# A nanobody against the helix and strand of a DUF721 domain

An isoleucine near the end of the target chain offers a binder two things at once: a greasy side chain beside a helix, and a strand backbone open to hydrogen bonding. It belongs to the DUF721 domain-containing protein of Candidatus Yanofskybacteria, approached here with a nanobody. All structures and outcomes that follow are computed, not measured.

Target sequence: MFKSIGIITEKRKNFFKNRITKDNSVKDAMEEFLNIFFIKEKKLFKNKITVVISGNNLIISAPNKIVANEMAMRIGELTMIFKKKNLLFDRVIIK

Starting nanobody: QVQLQESGGGLVQAGGSLRLSCAASGSSFRIYSMGWYRQAPGKEREFVAGITNNGKENYADSVKGRFTISRDNAKNTVYLQMNSLKPEDTAVYYCAVLTYFPPKKNSDDFEFIFYWGQGTQVTVSS

A model of the two together, with the target as the first chain:
């Protein structure tokens, strides 16, 4: 019982740390992508590109279809940044 | 649907070489990138190497200079040439392919799907 209680507590700590680290890594990856590709437009889109992790899915909300299409055309570059940060997803959805 | 066929794994002594292959087949898909990941026992799956449809290559720091990724677009096949293999390269190697299918009805969302191979074991002995 004592060991089981300790194991449960440690798994809970690791869950919070892993989730916080993953969220920060996704934010860093998106910032890197936007700096490379949207450097002039970045201030126009300030806080208008949102990113949500849902299970193994990544959902990116763009401010309009033009930005969404530009991001989709460069999905290869975006996912390469994710790969180098060991960010693994089953799906990436750009809205 | 996309099917992935991996080959080329096996047992090799340290310092040796292996070449992995992964062929993607199926209907009505576009491949944006192909790559390799690996997972050692008790560890998380990690990126090894990737190549975009434009031919841009990326490598994990641990394999730079030893591994070379390439692709044959006509065959939808990616290759990983692994040279100067070390015991720490021992892992199951997974092919990964990023694809796009036409949007579903009543949706203009862009959806990109990763397909994963079954994995091939690479074992590097001392």
């Amino acid at each position: 019982m004592f060991k089981s209680i300790g194991i449960i507590t440690e798994k809970r700590k690791n869950f919070f740390k892993n989730r916080i680290t993953k969220d920060n890594s996704v934010k860093d990856a998106m910032e890197e992508f936007l700096n490379i590709f949207f450097i002039k437009e970045k201030k126009l889109f300030k806080n208008k590109i949102t990113v949500v992790i849902s299970g193994n899915n990544l959902i990116i909300s763009a401010p309009n279809k033009i930005v969404a299409n530009e991001m989709a055309m460069r999905i290869g570059e975006l996912t390469m940044i994710f790969k180098k940060k060991n960010l693994l997803f089953d799906r990436v959805i750009i809205k | 649907q996309v099917q992935l066929q991996e080959s080329g794994g096996g047992l090799v002594q340290a310092g040796g070489s292996l070449r992995l292959s992964c062929a993607a087949s199926g209907s009505s898909f576009r491949i944006y990138s192909m790559g390799w990941y690996r997972q050692a026992p008790g560890k998380e799956r990690e990126f090894v190497a990737g190549i975009t449809n434009n031919g841009k290559e990326n490598y994990a720091d641990s394999v730079k200079g030893r591994f070379t990724i390439s692709r044959d677009n006509a065959k939808n096949t990616v290759y990983l040439q692994m040279n100067s293999l070390k015991p720490e390269d021992t892992a199951v190697y997974y092919c990964a392919v990023l694809t796009y299918f036409p949007p579903k009805k009543n949706s203009d969302d862009f959806e990109f799907i990763f397909y994963w191979g079954q994995g091939t074991q690479v074992t590097v002995s001392s």

Numbering runs sequentially along each chain, without an antibody scheme. That isoleucine is target I94. In the starting model, binder F110, F112 and F114, all in CDR3, form backbone hydrogen bonds with target I94, V92 and D90 respectively, while their rings reach the helix. CDR1, CDR2 and the framework cover the helix farther along.

Every substitution is in the binder. Each trial is built on and compared with the parent sequence, the best design up to that point.

## 1. Position 33

The substitution is S to N at position 33, and it is predicted to match the parent sequence. This CDR1 serine hydrogen-bonds to target K83, whereas asparagine bonds to target T79. One polar contact apparently replaces another of similar worth, and serine stays.

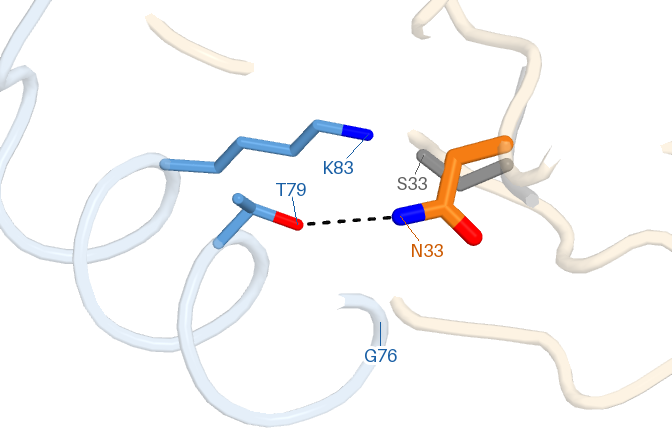
S to N at position 33 near target G76, T79 and K83, with the old side chain gray, the new one orange and target residues blue. Here and below, any dashes link polar atoms that lie close in one sampled model; a bond that most other predictions lack is treated as absent in the text.

## 2. Positions 107 and 109

With S to G at position 107 and D to S at position 109 installed, the nanobody is predicted to be a superior binder. In CDR3, glycine grazes target K65, where serine had no steady contact. S109 keeps the aspartate's packing on target K95 but leaves I93. Binder W116 gains target L88, while binder L98 and F114 lose target I75 and T79 respectively. These exchanges do not clearly explain the gain. Both substitutions enter the parent sequence.

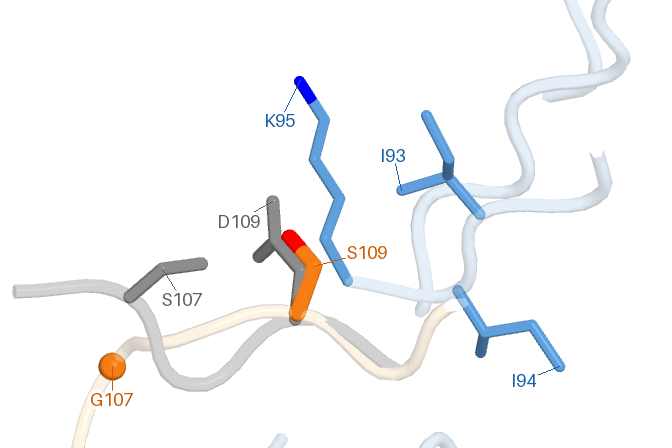
D to S at position 109 and S to G at position 107, with target I93, I94 and K95.

## 3. Positions 58 and 112

Should the binder carry N to S at position 58 and F to Y at position 112, its predicted affinity falls sharply. Position 58, in CDR2, still touches target M80. Tyrosine keeps the backbone bond to target V92, packs on I75 and I94, and hydrogen-bonds to the backbone of A72. However, the pose shifts and binder R45 loses target L88. Accommodating the hydroxyl may displace the binder, though S58 could also contribute. The pair is dropped.

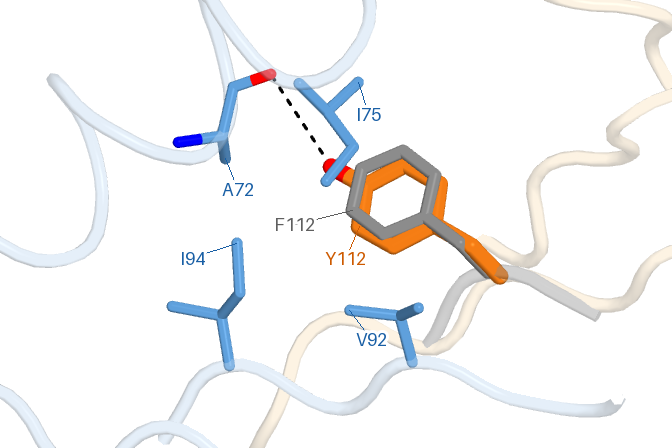
F to Y at position 112, with target A72, I75, V92 and I94.

## 4. Positions 58 and 98

The set N to Y at position 58 and L to F at position 98 is predicted to underperform the parent sequence by a wide margin. Y58 stays on target M80. The CDR3 leucine only brushes target T79, while phenylalanine packs against both I75 and T79. Binder R45 again loses target L88. The added packing does not account for the decline, and neither substitution is kept.

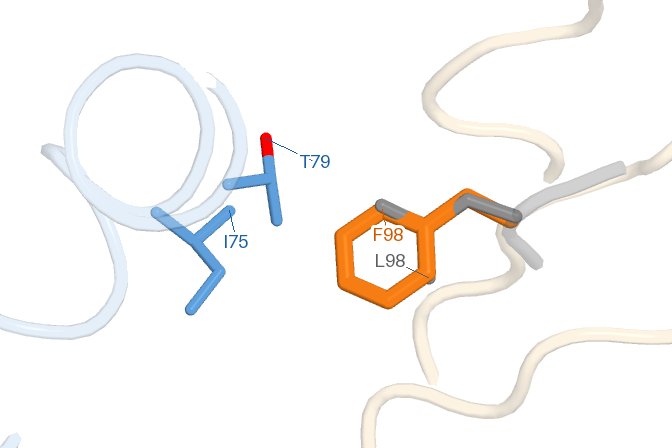
L to F at position 98, with target I75 and T79.

## 5. Positions 109 and 112

With S to E at position 109 and F to Y at position 112, the nanobody is expected to be a far inferior binder. No reliable pose emerges. In the parent, these positions rest on target K95 and on A72 and I75 respectively. A second setback involving Y112 suggests that its hydroxyl suits this nonpolar patch poorly, although it is not tested alone. The parent sequence stands.

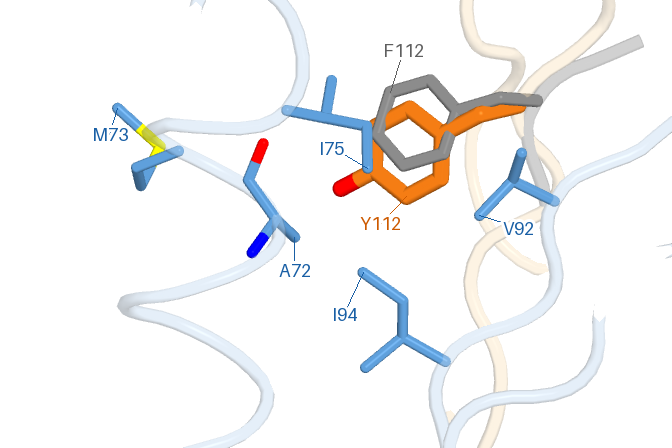
F to Y at position 112, with target A72, M73, I75, V92 and I94.

## 6. Positions 110 and 114

Should the binder carry F to Y at position 110 and F to P at position 114, its computed affinity drops steeply. The complex cannot be modelled with confidence. Parent F110 covers target A68, N69, A72 and I94, while F114 packs on F89 and D90 and pairs with the D90 backbone. Proline lacks an amide hydrogen and may disrupt that pairing, but the tyrosine's share is unknown. Both are discarded.

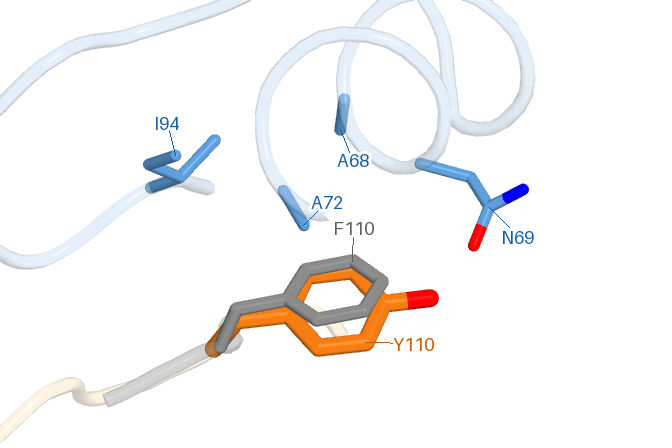
F to Y at position 110, with target A68, N69, A72 and I94.

## 7. Positions 105 and 110

The set K to Y at position 105 and F to T at position 110 is predicted to underperform the parent sequence. Position 105, in CDR3, has no steady contact in either form. Threonine preserves the backbone bond to target I94 but gives up the ring's packing, while binder E111 gains target I93. Strand pairing probably cannot make up for the missing ring. The pair is not retained.

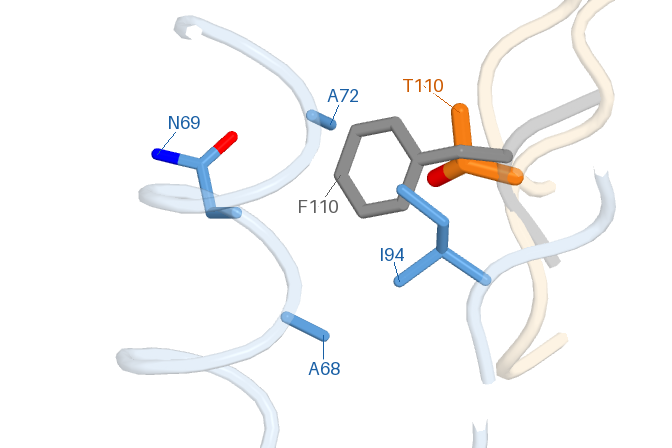
F to T at position 110, with target A68, N69, A72 and I94.

## 8. Position 110

With F to S at position 110 installed, the model predicts a much weaker binder. It finds no dependable pose. This lone substitution isolates the importance of the side chain: serine is presumably too small and polar to cover the surface between target A68, A72 and I94. Phenylalanine stays.

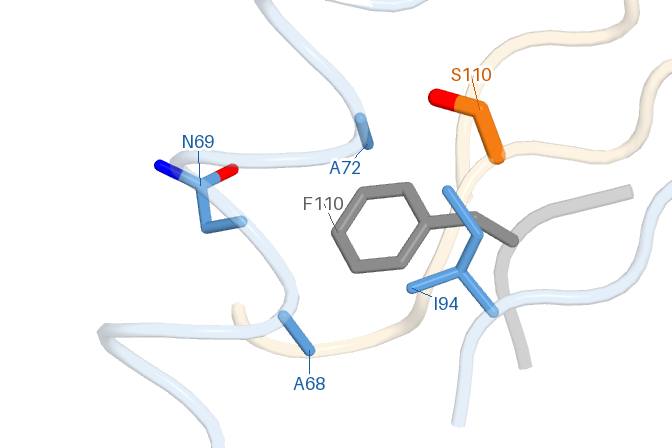
F to S at position 110, laid onto the earlier design's pose, with target A68, N69, A72 and I94.

## 9. Positions 109 and 112

Should the binder carry S to D at position 109 and F to L at position 112, its predicted affinity falls a long way. The binding mode becomes uncertain. Aspartate lay against target K95 in the starting design, so suspicion rests more on leucine, which is hydrophobic but may lack the ring's broad contact with target A72 and I75. Neither is adopted.

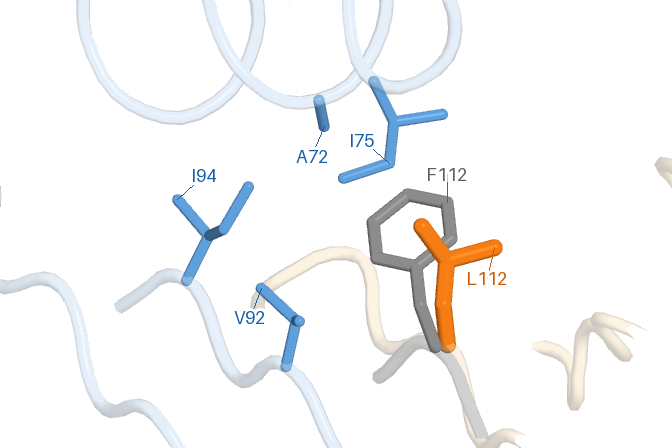
F to L at position 112, laid onto the earlier design's pose, with target A72, I75, V92 and I94.

## 10. Positions 98 and 112

The set L to Q at position 98 and F to N at position 112 is predicted to fall far short of the parent sequence. No convincing pose remains. Amides replace both a leucine that skims target T79 and the ring on target A72 and I75. Asparagine plausibly costs more, since it removes the more substantial contact. The parent sequence is unchanged.

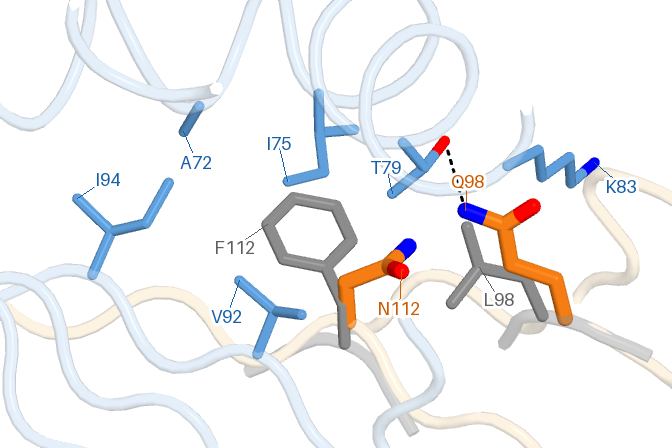
F to N at position 112 and L to Q at position 98, with target A72, I75, T79, K83, V92 and I94.

## 11. Position 33

With S to E at position 33 installed, the nanobody is expected to bind more strongly. In the current parent, serine has no steady contact, whereas glutamate forms a salt bridge with target K83. Binder F47 also gains target M80, and binder W116 leaves target L88. Since neutral asparagine made little difference earlier, charge and reach probably explain the benefit. E33 joins the parent sequence.

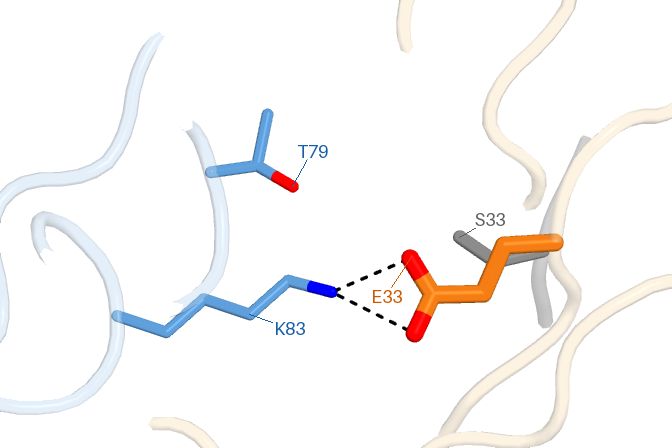
S to E at position 33, with target T79 and K83.

## 12. Positions 109 and 113

Should the binder carry S to Y at position 109 and I to F at position 113, its modelled affinity falls. Tyrosine adds target I93 to the K95 contact, and phenylalanine packs on target R91 as isoleucine did. Binder F114 gains target F89, but binder W116 loses a hydrogen bond to target D90. The contacts offer no clear cause, and both substitutions are dropped.

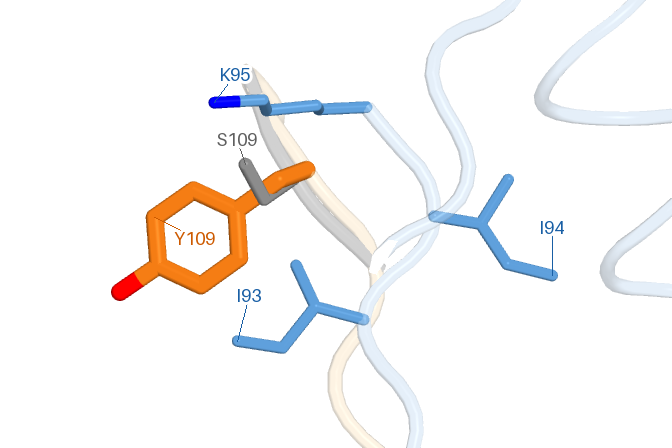
S to Y at position 109, with target I93, I94 and K95.

## 13. Positions 107 and 108

The set G to E at position 107 and D to Y at position 108 is predicted to be about level with the parent sequence. Both original CDR3 residues only graze target K65. Glutamate finds no steady partner, while tyrosine spreads over target N64, K65, A68 and K95. This largely polar rim may offer little reward for packing, or the two effects may cancel. The parent sequence stands.

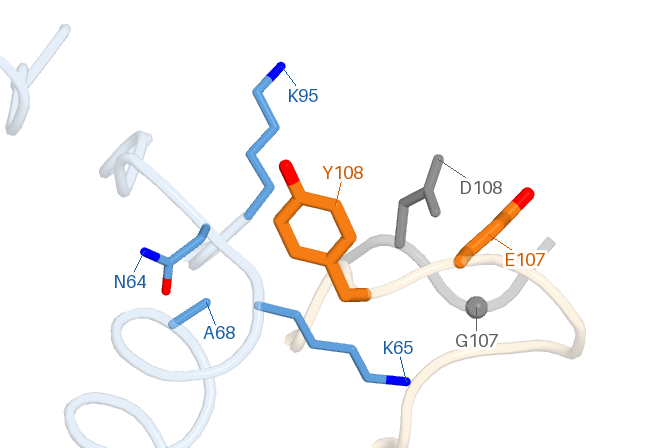
D to Y at position 108 and G to E at position 107, with target N64, K65, A68 and K95.

## 14. Positions 110 and 111

With F to V at position 110 and E to I at position 111, the nanobody is predicted to be an inferior binder. Valine holds the backbone bond to target I94, but its packing shrinks to A72. Isoleucine trades the glutamate's salt bridge with target R91 for contact with I93. Either loss could be responsible, and neither substitution is kept.

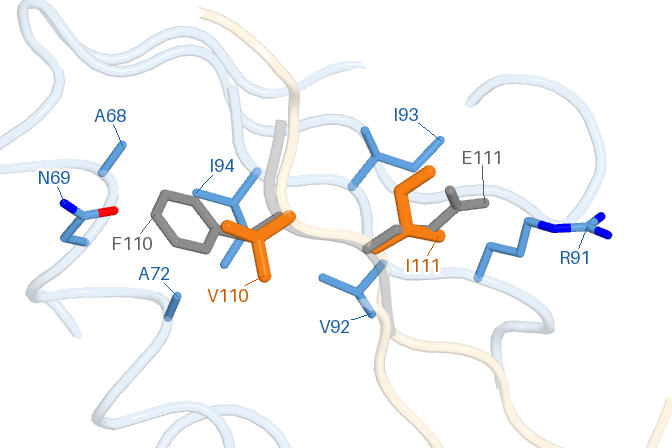
F to V at position 110 and E to I at position 111, with target A68, N69, A72, R91, V92, I93 and I94.

## 15. Positions 32 and 112

Should the binder carry Y to R at position 32 and F to H at position 112, its expected affinity plunges. No trustworthy pose is found. The parent's CDR1 tyrosine lies on target I75 and G76, and F112 also touches I75. A charged arginine and a smaller, more polar ring may both suit this hydrophobic spot poorly. The pair is discarded.

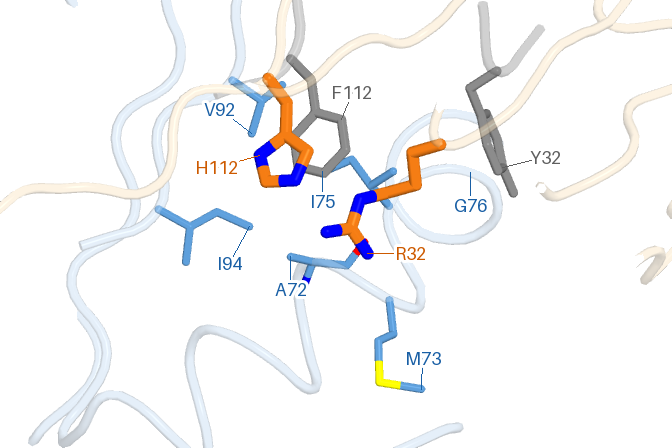
F to H at position 112 and Y to R at position 32, with target A72, M73, I75, G76, V92 and I94.

## 16. Positions 112 and 113

The set F to D at position 112 and I to F at position 113 is predicted to trail the parent sequence badly. The pose is unresolved. F113 still allowed packing on target R91 in trial 12, which points toward aspartate: a carboxylate would be costly to bury against target A72 and I75. Neither is carried forward.

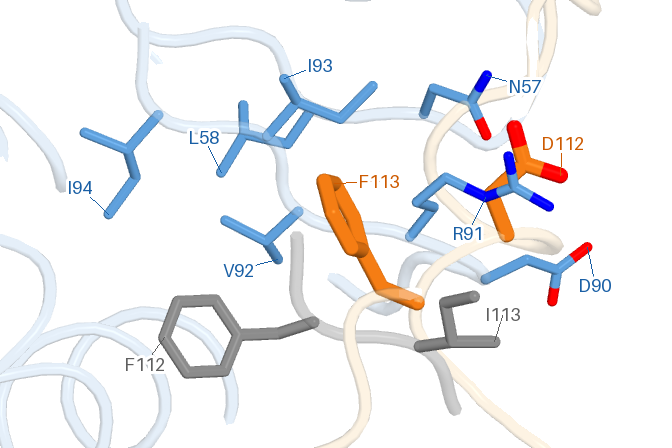
F to D at position 112 and I to F at position 113, laid onto the earlier design's pose, with target N57, L58 and D90 through I94.

## 17. Positions 108 and 111

With D to E at position 108 and E to W at position 111, the computed result is a far poorer binder. It cannot be placed with confidence. The first substitution is conservative and affects only a glancing contact with target K65. The second removes the salt bridge to target R91 and adds bulk, making it the likelier cause. The parent sequence is retained.

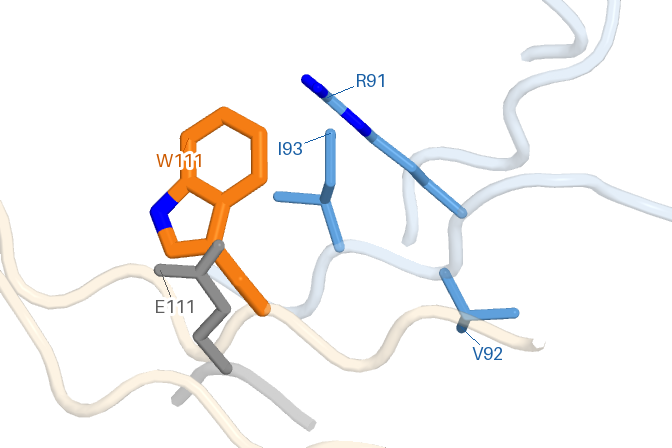
E to W at position 111, with target R91, V92 and I93.

## 18. Positions 32 and 110

Should the binder carry Y to W at position 32 and F to W at position 110, its predicted affinity rises. W32 keeps target I75 but leaves G76. W110 retains packing on target A72 and the backbone bond to I94, and hydrogen-bonds to N69, though it no longer packs on A68 or I94. Binder F112 now reaches target I94, while binder W116 loses its bond to target D90. An indole may suit this spot by combining a broad ring with a hydrogen-bond donor, but neither tryptophan is tested alone. Both are kept.

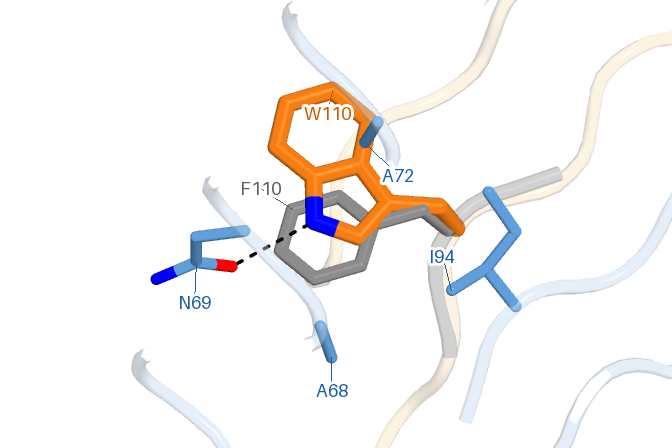
F to W at position 110, with target A68, N69, A72 and I94.

## What the target asks of a binder

The best design overall comes from trial 18 and carries W32, E33, G107, S109 and W110. It is predicted to bind far better than the starting nanobody, with a confidently modelled interface.

Final nanobody: QVQLQESGGGLVQAGGSLRLSCAASGSSFRIWEMGWYRQAPGKEREFVAGITNNGKENYADSVKGRFTISRDNAKNTVYLQMNSLKPEDTAVYYCAVLTYFPPKKNGDSWEFIFYWGQGTQVTVSS

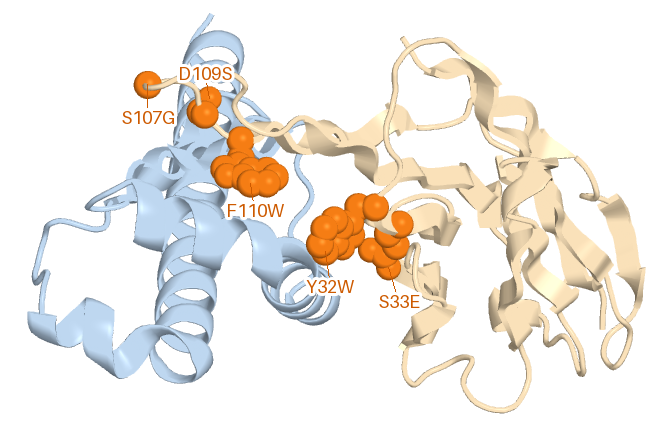
The whole final complex, with the target pale blue, the binder pale orange and side chains that differ from the start as orange spheres.

The predictions favor a CDR3 that pairs with the target backbone through positions 110, 112 and 114, each bearing an aromatic side chain. Position 110 does best with tryptophan or phenylalanine near target N69 and A72. Position 112 appears to need phenylalanine against target A72, I75 and I94: every alternative accompanies a large predicted loss, though always alongside another substitution.

Around this core, the models favor glutamate at binder positions 33 and 111, opposite target K83 and R91, and an aromatic residue at position 32 on target I75. Small residues serve at positions 107 and 109, and binder Y37, R45, F47 and N58 cover target M80, K83 and L88. The predictions argue against small side chains at 110, polar ones at 112 and, less certainly, proline at 114. Added bulk at 98, 108, 109 or 113 brings no predicted gain in the combinations tried, even where it makes new contacts.